# Fitting a nanobody to an AraC/XylS-type helix-turn-helix protein

Let's begin with the surface our nanobody covers: a patch of helices and loops where nonpolar side chains lie beside positively charged arginine and lysine. It belongs to an HTH AraC/XylS-type domain-containing protein from Paenibacillus.

Here is the target: MMVTTTLETEVENRGQIKLTGKHQQIVDTMLRHINQHYMEPNLSVETLVDITGLSTNYVRRVFKAATSQSFSEYTARLRFQKVKELLTETDLPAVRIGERVGFINSSYFYVSFKKFTGKTPDLYRKHYKEATN

And here is the starting nanobody: QVQLVESGGGSVQPGESLRLSCQASGRTYNIYILAWYRQAPGKQRELVARISVLGFKVYGDSAWGRFTISRDNTRNTVYLQMTSLNVEDTAVYYCNGREFDLETLGDPEEYWGRGTQVTVSS

In silico complex, binder last:
């Protein structure tokens, strides 16, 4: 989506905190892309650089400022929410689920999921199924 | 140049609630991330929650499910609503702000409040 931006001077009485319209548009573009592609293992900051045409440092800084998270943190959160869904809605093995949501390294997937949820994937599934019976 | 002032701390009993507030003043227009940290006696300071200018929230492990962070950008204020408090929540709670200079891309600057004491005891 292309938005024509007219720069307007805003009076920042009381030191009001606000992103500019330009930065908001950049963030929206990045978030839309991540939300559409987070299950792809090759999604990276470089793909955001490609779609925005901005430097890597600028992309990282704007994303962190706007979301309070790094690209990696944000992407991992999306992936782990999807893992929780697949663990409870399917009988797919956990290693298959990790691969499906974009994790290349199986060991990293298991360790990180446990940090995210407090449980291994298999234990998460078991506790969920016991709680819903 | 930026000052953060916490309020709302105090003593409560287990199971009760408290709402902390932090007011940012000065040159605040680039303080894109506001956060609460806490430090209990003998422990390291830990993240409780942070919130971006757009409302994205990240919670620390101890806060998840019981605490809610929010912000009012027109008042430059961040809040921490704490519920179901227990003795392990006893700590000094610090407001933190991160300034981002998106033109120079220098490292973000951090600002800290002086903290507000929260004590949970029977």
């Amino acid at each position: 989506m292309m938005v024509t931006t007219t720069l307007e001077t805003e009076v920042e009485n009381r030191g009001q905190i606000k992103l500019t319209g330009k930065h908001q548009q950049i963030v929206d573009t990045m978030l839309r892309h991540i939300n559409q592609h987070y299950m792809e293992p090759n999604l990276s900051v470089e793909t955001l650089v490609d779609i925005t045409g901005l430097s890597t440092n600028y992309v990282r800084r704007v994303f962190k400022a706007a979301t309070s998270q790094s690209f990696s943190e944000y992407t991992a959160r999306l992936r782990f929410q999807k893992v929780k869904e697949l663990l409870t809605e399917t009988d797919l093995p956990a290693v298959r689920i990790g691969e499906r949501v974009g994790f290349i390294n199986s060991s990293y997937f298991y360790v990180s999921f446990k940090k995210f949820t407090g449980k291994t994937p298999d234990l998460y599934r078991k506790h969920y199924k016991e709680a819903t019976n | 140049q930026v000052q953060l002032v916490e309020s709302g701390g105090g003593s409560v009993q287990p199971g009760e609630s408290l709402r902390l507030s932090c007011q940012a003043s000065g040159r605040t227009y680039n303080i894109y991330i506001l956060a609460w940290y806490r430090q209990a006696p003998g422990k390291q300071r830990e993240l409780v929650a942070r919130i971006s200018v757009l409302g994205f929230k990240v919670y620390g492990d101890s806060a998840w499910g019981r605490f809610t962070i929010s912000r009012d950008n027109t008042r430059n204020t961040v809040y921490l609503q704490m519920t179901s408090l227990n003795v392990e929540d006893t700590a000094v709670y610090y407001c933190n702000g991160r300034e981002f200079d998106l033109e120079t891309l220098g490292d973000p600057e951090e600002y800290w409040g002086r903290g507000t004491q929260v004590t949970v005891s029977s």

The nanobody uses all three of its binding loops. CDR1 reaches from the target's G15 loop across to A65 and S68. CDR2 covers target I17 to L19 and A66 to Q69, while CDR3 gathers around target R61.

Every structure and binding effect here comes from computation and still awaits an experimental test. In each round, a script makes two changes to the binder, and we compare the result with the best design so far.

## Round 1: T28I/L102I

In CDR1, T28 hydrogen-bonds to the backbone of target G15. In CDR3, L102 rests against target H23, R61 and V62. Both become isoleucine.

The result is a large predicted loss. The nanobody cannot be placed reliably on the target, so we have no contacts to explain it.

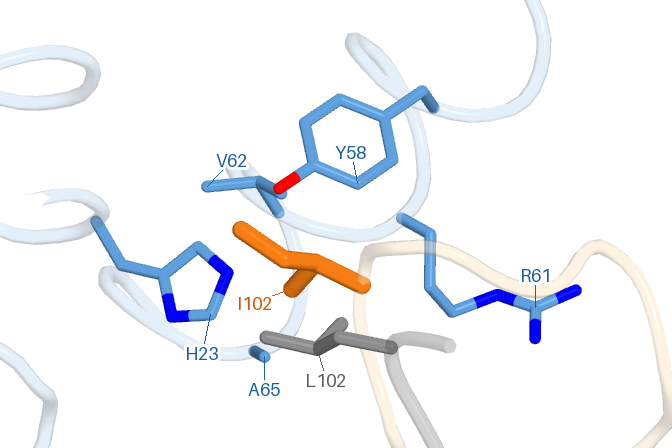
L102I is overlaid on the earlier pose near target H23, R61 and V62, with the old side chain gray, the new one orange and target residues blue. Dashes in these pictures mark polar contacts in a single prediction; the discussion ignores those that don't recur across predictions.

## Round 2: F100I/L102I

Now the same change at L102 is paired with isoleucine in place of F100, whose ring lies against target R61, K64 and A65.

This is predicted to weaken binding greatly. Again the binding position is uncertain, and we cannot separate the two changes.

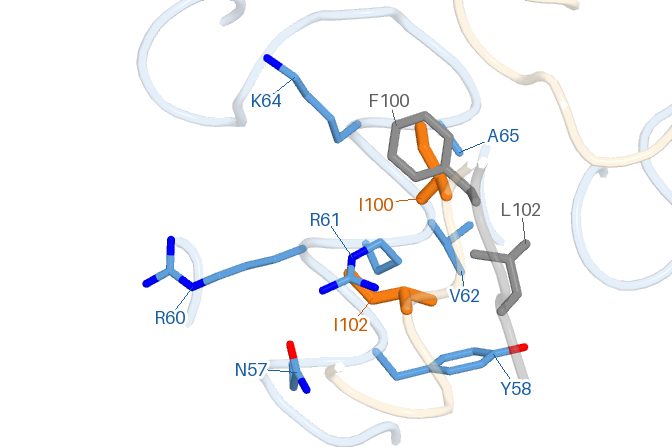
F100I and L102I are overlaid on the earlier pose beside target R61, V62, K64 and A65.

## Round 3: Y29E/P108D

Next come two acidic side chains. Y29 in CDR1 only grazes target E12 and G15 to K18, and P108 in CDR3 leans on target R61.

We get a predicted gain, and both changes carry forward. The nanobody shifts, and its T28 and framework N76 lose hydrogen bonds to the target's G15 loop. E29 merely brushes target K18, as D108 does target R61. Direct contacts explain little, though longer-range attraction between opposite charges may help.

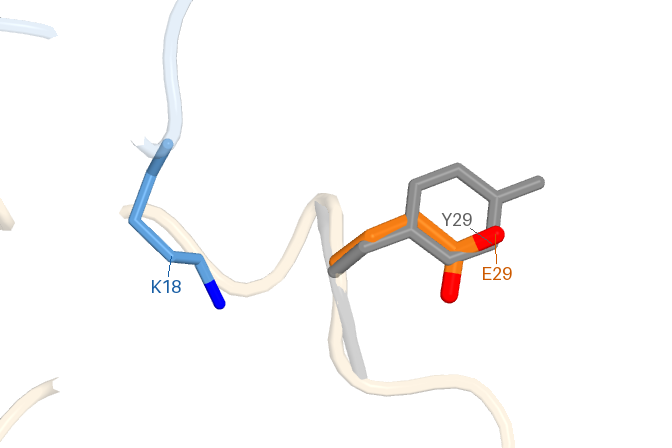
Y29E appears beside target K18, with the old binder overlaid on the new pose.

## Round 4: T28I/F100I

In the best design so far, T28 has no steady partner, and F100 touches target K64 and A65. Each becomes isoleucine.

The pair is computed to be favorable, and we keep it. I28 settles against target G15 and I17, I100 touches target R61, K64 and A65, and binder D108 gains a salt bridge to target K64. Better nonpolar fit is a plausible reason. Notice that both changes appeared in earlier losses, with another partner and in another background.

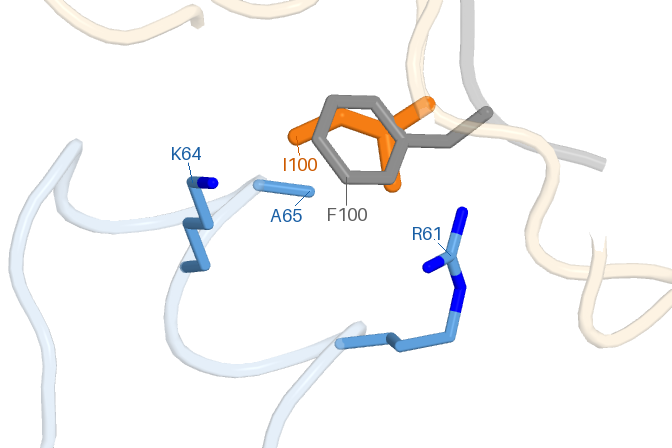
F100I is shown with target R61, K64 and A65.

## Round 5: L102Y/D108N

L102, against target H23, R61 and V62, grows into tyrosine. D108, now salt-bridged to target R61 and K64, becomes neutral asparagine.

The predicted loss is large, and no dependable arrangement emerges. The ring may crowd its site, or the missing negative charge may matter.

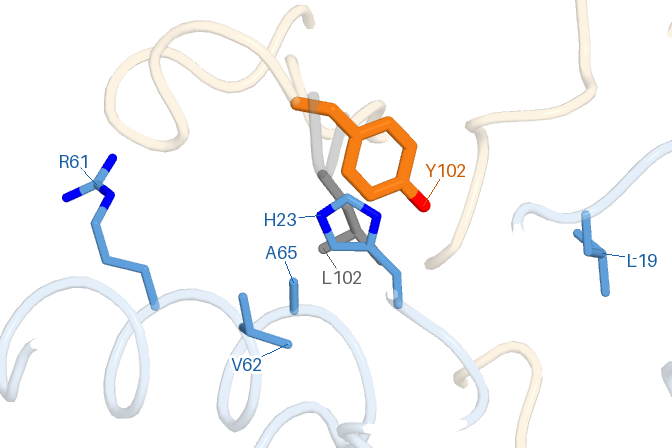
L102Y is shown among target L19, H23, R61, V62 and A65.

## Round 6: L34K/S52T

L34 in CDR1 has only a glancing contact with target I17. S52 in CDR2 hydrogen-bonds to the backbone of target A66 and sits against T67 and S68.

Lysine and threonine here are computed to be strongly unfavorable, leaving the complex poorly defined. Perhaps the lysine buries a charge, or threonine's extra methyl group finds no room.

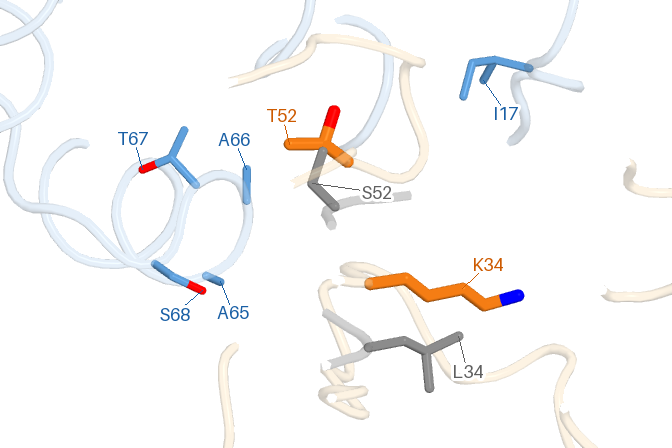
L34K and S52T appear with target I17 and A65 to S68.

## Round 7: Y32N/D101E

Y32 in CDR1 spans target L19 and A65, while D101 in CDR3 hydrogen-bonds through its backbone to target R61. The first shrinks and the second lengthens.

Binding is predicted to weaken sharply. E101 keeps the backbone bond, but N32 reaches only target A65. The nanobody shifts, and its I28 loses target I17. Losing the aromatic ring looks the likelier cause.

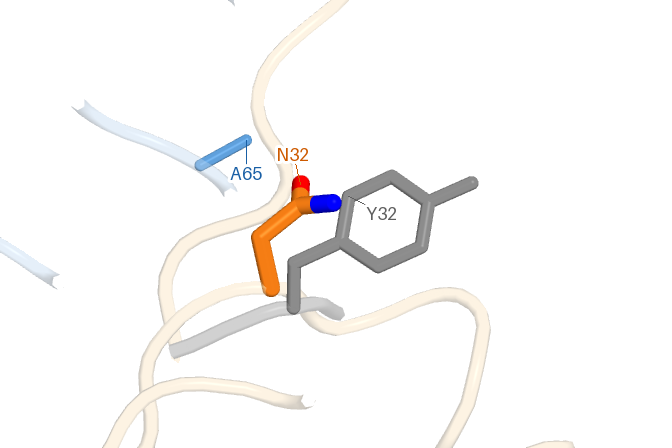
Y32N appears beside target A65, with the old binder overlaid on the new pose.

## Round 8: I28W/D101Q

Tryptophan replaces I28 against target G15 and I17, and glutamine replaces D101, whose backbone binds target R61.

This brings a predicted loss. Both positions keep their partners, and binder E103 even gains a hydrogen bond to target H23, though binder V53 loses target K18. The contacts give no clear explanation; added bulk or lost negative charge could contribute.

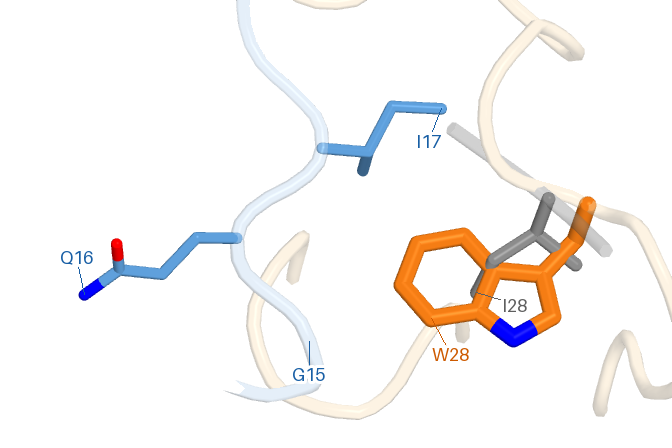
I28W is shown along target G15, Q16 and I17.

## Round 9: G26H/F56Y

G26 in CDR1, which skims target G15, becomes histidine. F56 in CDR2, nestled among target L31, T67 and Y74, gains a hydroxyl group.

Here we see a large predicted loss. The nanobody moves, H26 finds no steady partner, and Y56 trades target L31 for T9. The hydroxyl may suit this largely nonpolar site poorly, or CDR1 may need glycine's flexibility.

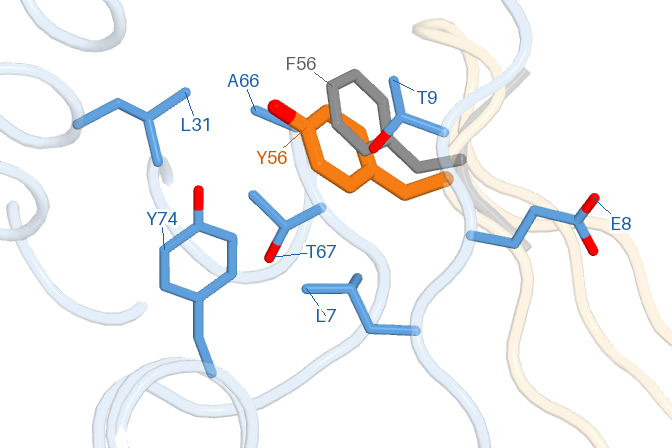
F56Y appears with target T9, L31, T67 and Y74, with the old binder overlaid on the new pose.

## Round 10: I28T/L105P

I28, against target G15 and I17, returns to threonine. L105 in CDR3, now resting on target N57, becomes proline.

The combination is computed to be unfavorable. P105 touches target R61, but T28 makes no lasting contact. That suggests isoleucine's packing is useful, although proline may also constrain CDR3.

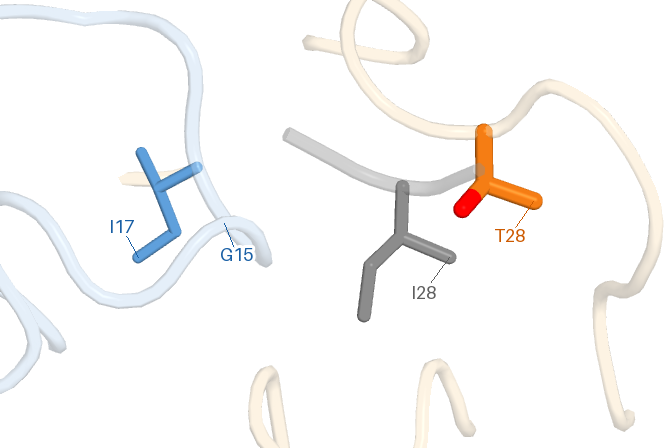
I28T is shown beside target G15 and I17.

## Round 11: I100P/L105T

Both changes fall in CDR3, where I100 lies against target R61, K64 and A65, and L105 against target N57.

They are predicted to weaken binding severely, and there is no trustworthy placement to inspect. Proline restricts the backbone and removes its amide hydrogen, so it may distort the loop, but we cannot rule out the threonine.

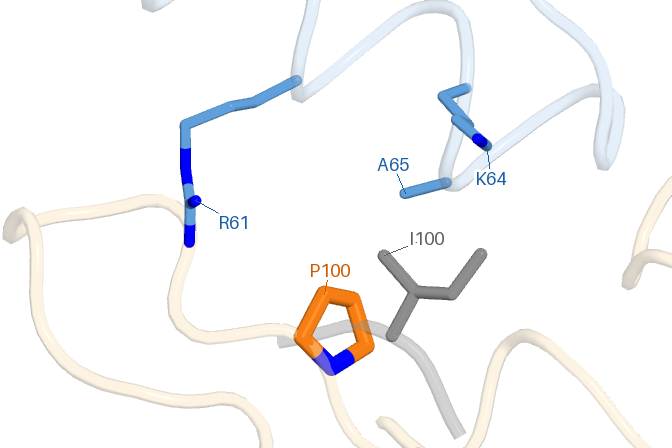
I100P appears with target R61, K64 and A65.

## Round 12: L105D/G106A

L105, on target N57, now becomes aspartate. Its neighbor G106, whose backbone hydrogen-bonds to target R61, becomes alanine.

Predicted binding is essentially unchanged, so we keep neither. D105 only grazes the target and A106 has no steady contact, but the backbone of binder T104 picks up target R61. That replacement bond may compensate.

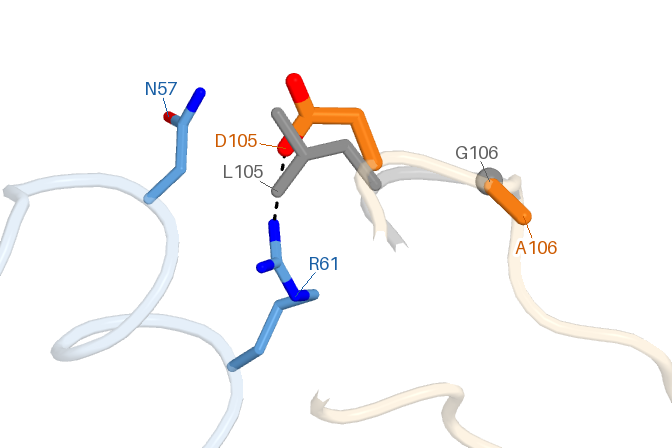
L105D and G106A are shown near target N57 and R61.

## Round 13: I28T/I100E

Two isoleucines turn polar: I28, on target G15 and I17, and I100, on target R61, K64 and A65.

A large predicted loss follows. T28 hydrogen-bonds to target G15 but loses I17. E100 forms a salt bridge with target R61 but leaves K64 and A65. Binder D101 also loses its bond to target R61, and binder D108 its bridge to target K64. The new charge pair apparently cannot repay all that.

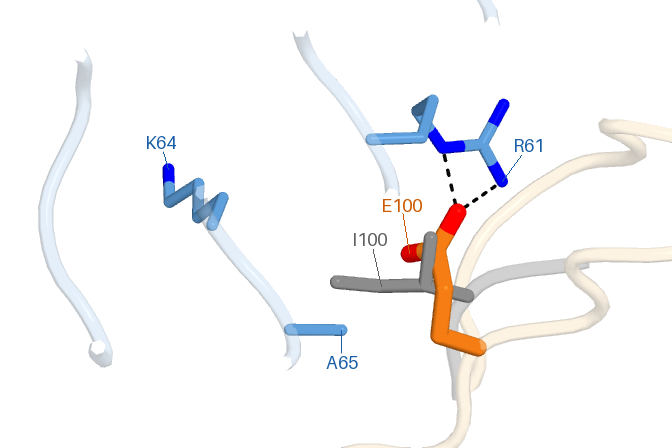
I100E is shown beside target R61, K64 and A65.

## Round 14: F56L/V58N

In CDR2, leucine replaces F56 among target L31, T67 and Y74, and asparagine replaces V58 against target Q69.

The pair is predicted to weaken binding. N58 keeps its contact and adds hydrogen bonds to target S68 and R77, yet L56 reaches only target T67. The ring's packing may be worth more than new polar bonds, which must compete with water.

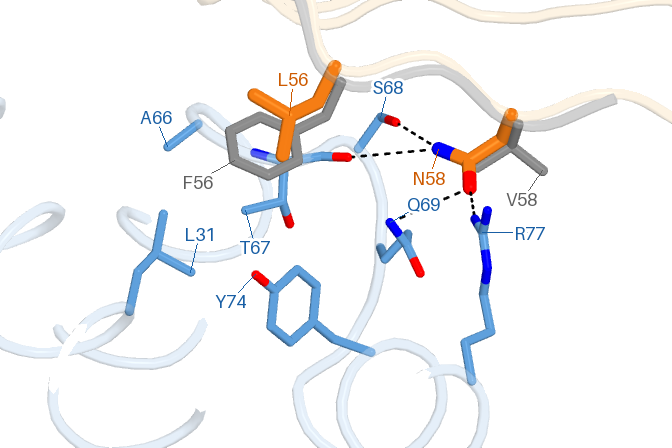
F56L and V58N appear with target L31, T67, S68, Q69, Y74 and R77.

## Round 15: Y32W/S52T

Two side chains grow: Y32, lying on target L19 and A65, and S52, hydrogen-bonded to the backbone of target A66.

This is computed to be highly unfavorable, with no reliable binding position. Crowding is plausible at either site. S52T has now appeared in two large losses, though never alone.

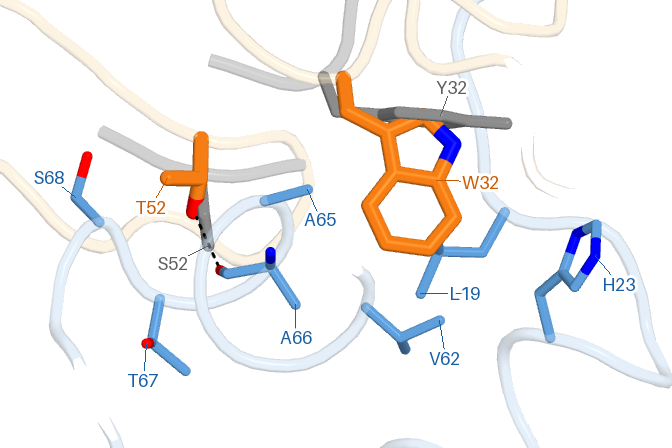
Y32W and S52T are shown with target L19 and A65 to S68.

## Round 16: L54Y/L102R

L54 in CDR2 touches target L19 and A66, and L102 touches target H23, R61 and V62. They become tyrosine and arginine.

We get a steep predicted loss and an uncertain complex. Tyrosine may be too bulky, and arginine would bring positive charge close to target R61.

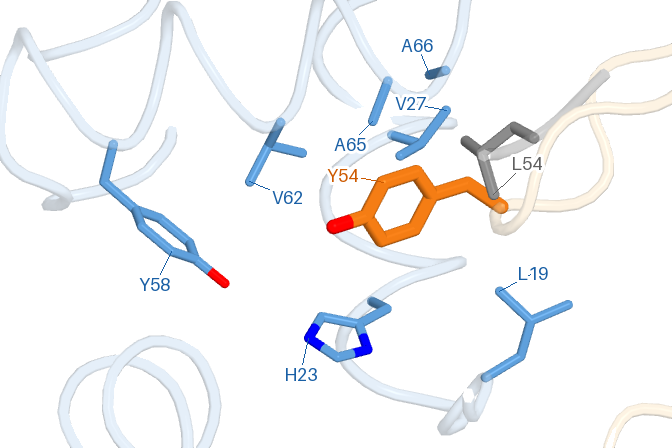
L54Y appears among target L19, H23, V27 and A66.

## Round 17: I33M/R50N

I33 in CDR1 contacts target K64 and S68. R50 in CDR2 hydrogen-bonds to the backbone of target S68 and forms a salt bridge with target E73.

Methionine and asparagine are predicted to weaken binding greatly. M33 keeps the same partners, and N50 hydrogen-bonds to target S68, but the E73 bridge is gone. Binder I100 and D108 also lose target K64. The missing salt bridges are a likely cost.

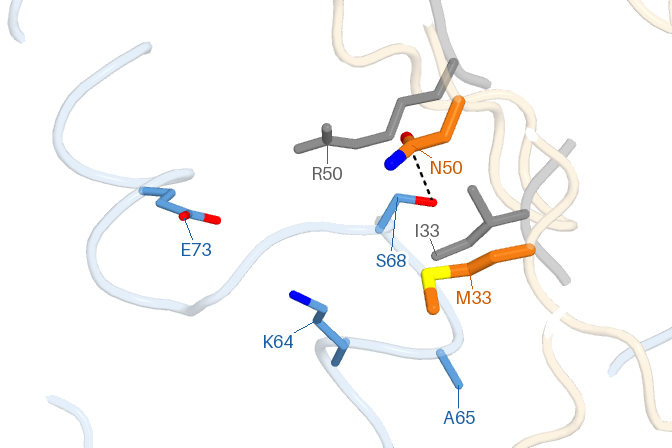
I33M and R50N are shown with target K64, A65, S68 and E73.

## Round 18: L102I/G106K

L102, against target H23, R61 and V62, becomes isoleucine. G106, bonded through its backbone to target R61, becomes lysine.

Together they are predicted to strengthen binding, and both are kept. I102 touches target H23, Y58, V62 and A65, while K106 preserves the backbone bond. Binder E103 gains a salt bridge to target K22 and hydrogen bonds to target H23 and Y58. CDR3 seems to seat better, though neither change can take sole credit.

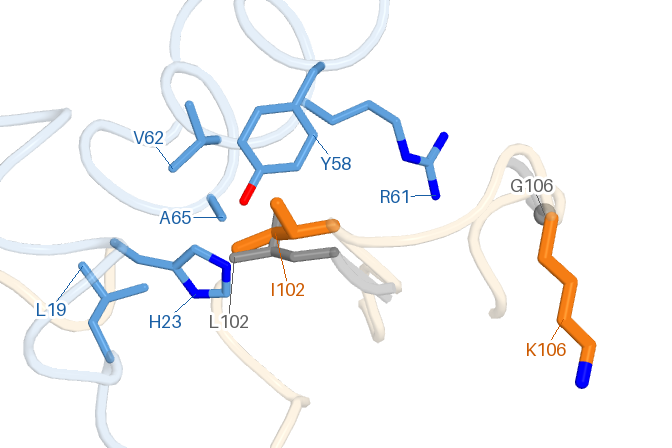
L102I and G106K appear with target H23, Y58, R61, V62 and A65.

## Y29E/P108D, T28I/F100I and L102I/G106K together

That brings us to the best design overall: QVQLVESGGGSVQPGESLRLSCQASGRIENIYILAWYRQAPGKQRELVARISVLGFKVYGDSAWGRFTISRDNTRNTVYLQMTSLNVEDTAVYYCNGREIDIETLKDDEEYWGRGTQVTVSS

It shows a large predicted gain over the start, with a moderately confident interface. It contains both pairs that fared badly in rounds 1 and 2, so a change's computed effect can depend heavily on the rest of the sequence.

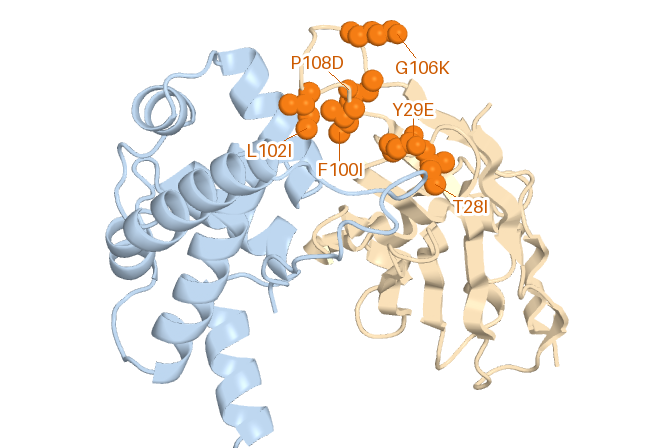
The whole final complex shows the target in pale blue and the binder in pale orange, with side chains that differ from the start as orange spheres.

So what does this target want? Remembering that changes always came in pairs, the predictions favor medium-sized nonpolar side chains at binder I28, on the target's G15 loop, and at I100 and I102, on the helix carrying target R61 and A65. They favor keeping binder L54, the aromatic rings of Y32 and F56, and a small hydrogen-bonding S52.

Around that packing, they favor matched charges: binder R50 with target E73, binder E103 with target K22, and binder D108 with target R61 and K64. Binder E29 adds a hydrogen bond to the backbone of target G15. CDR3 also holds target R61 through its own backbone, which may explain why lysine is tolerated at binder position 106.

Finally, the predictions argue against extra bulk at binder positions 32, 52, 54 and 56, against removing the rings at 32 and 56, and against neutralizing 50 or 108. They also disfavor proline or glutamate at 100 and tyrosine or arginine at 102.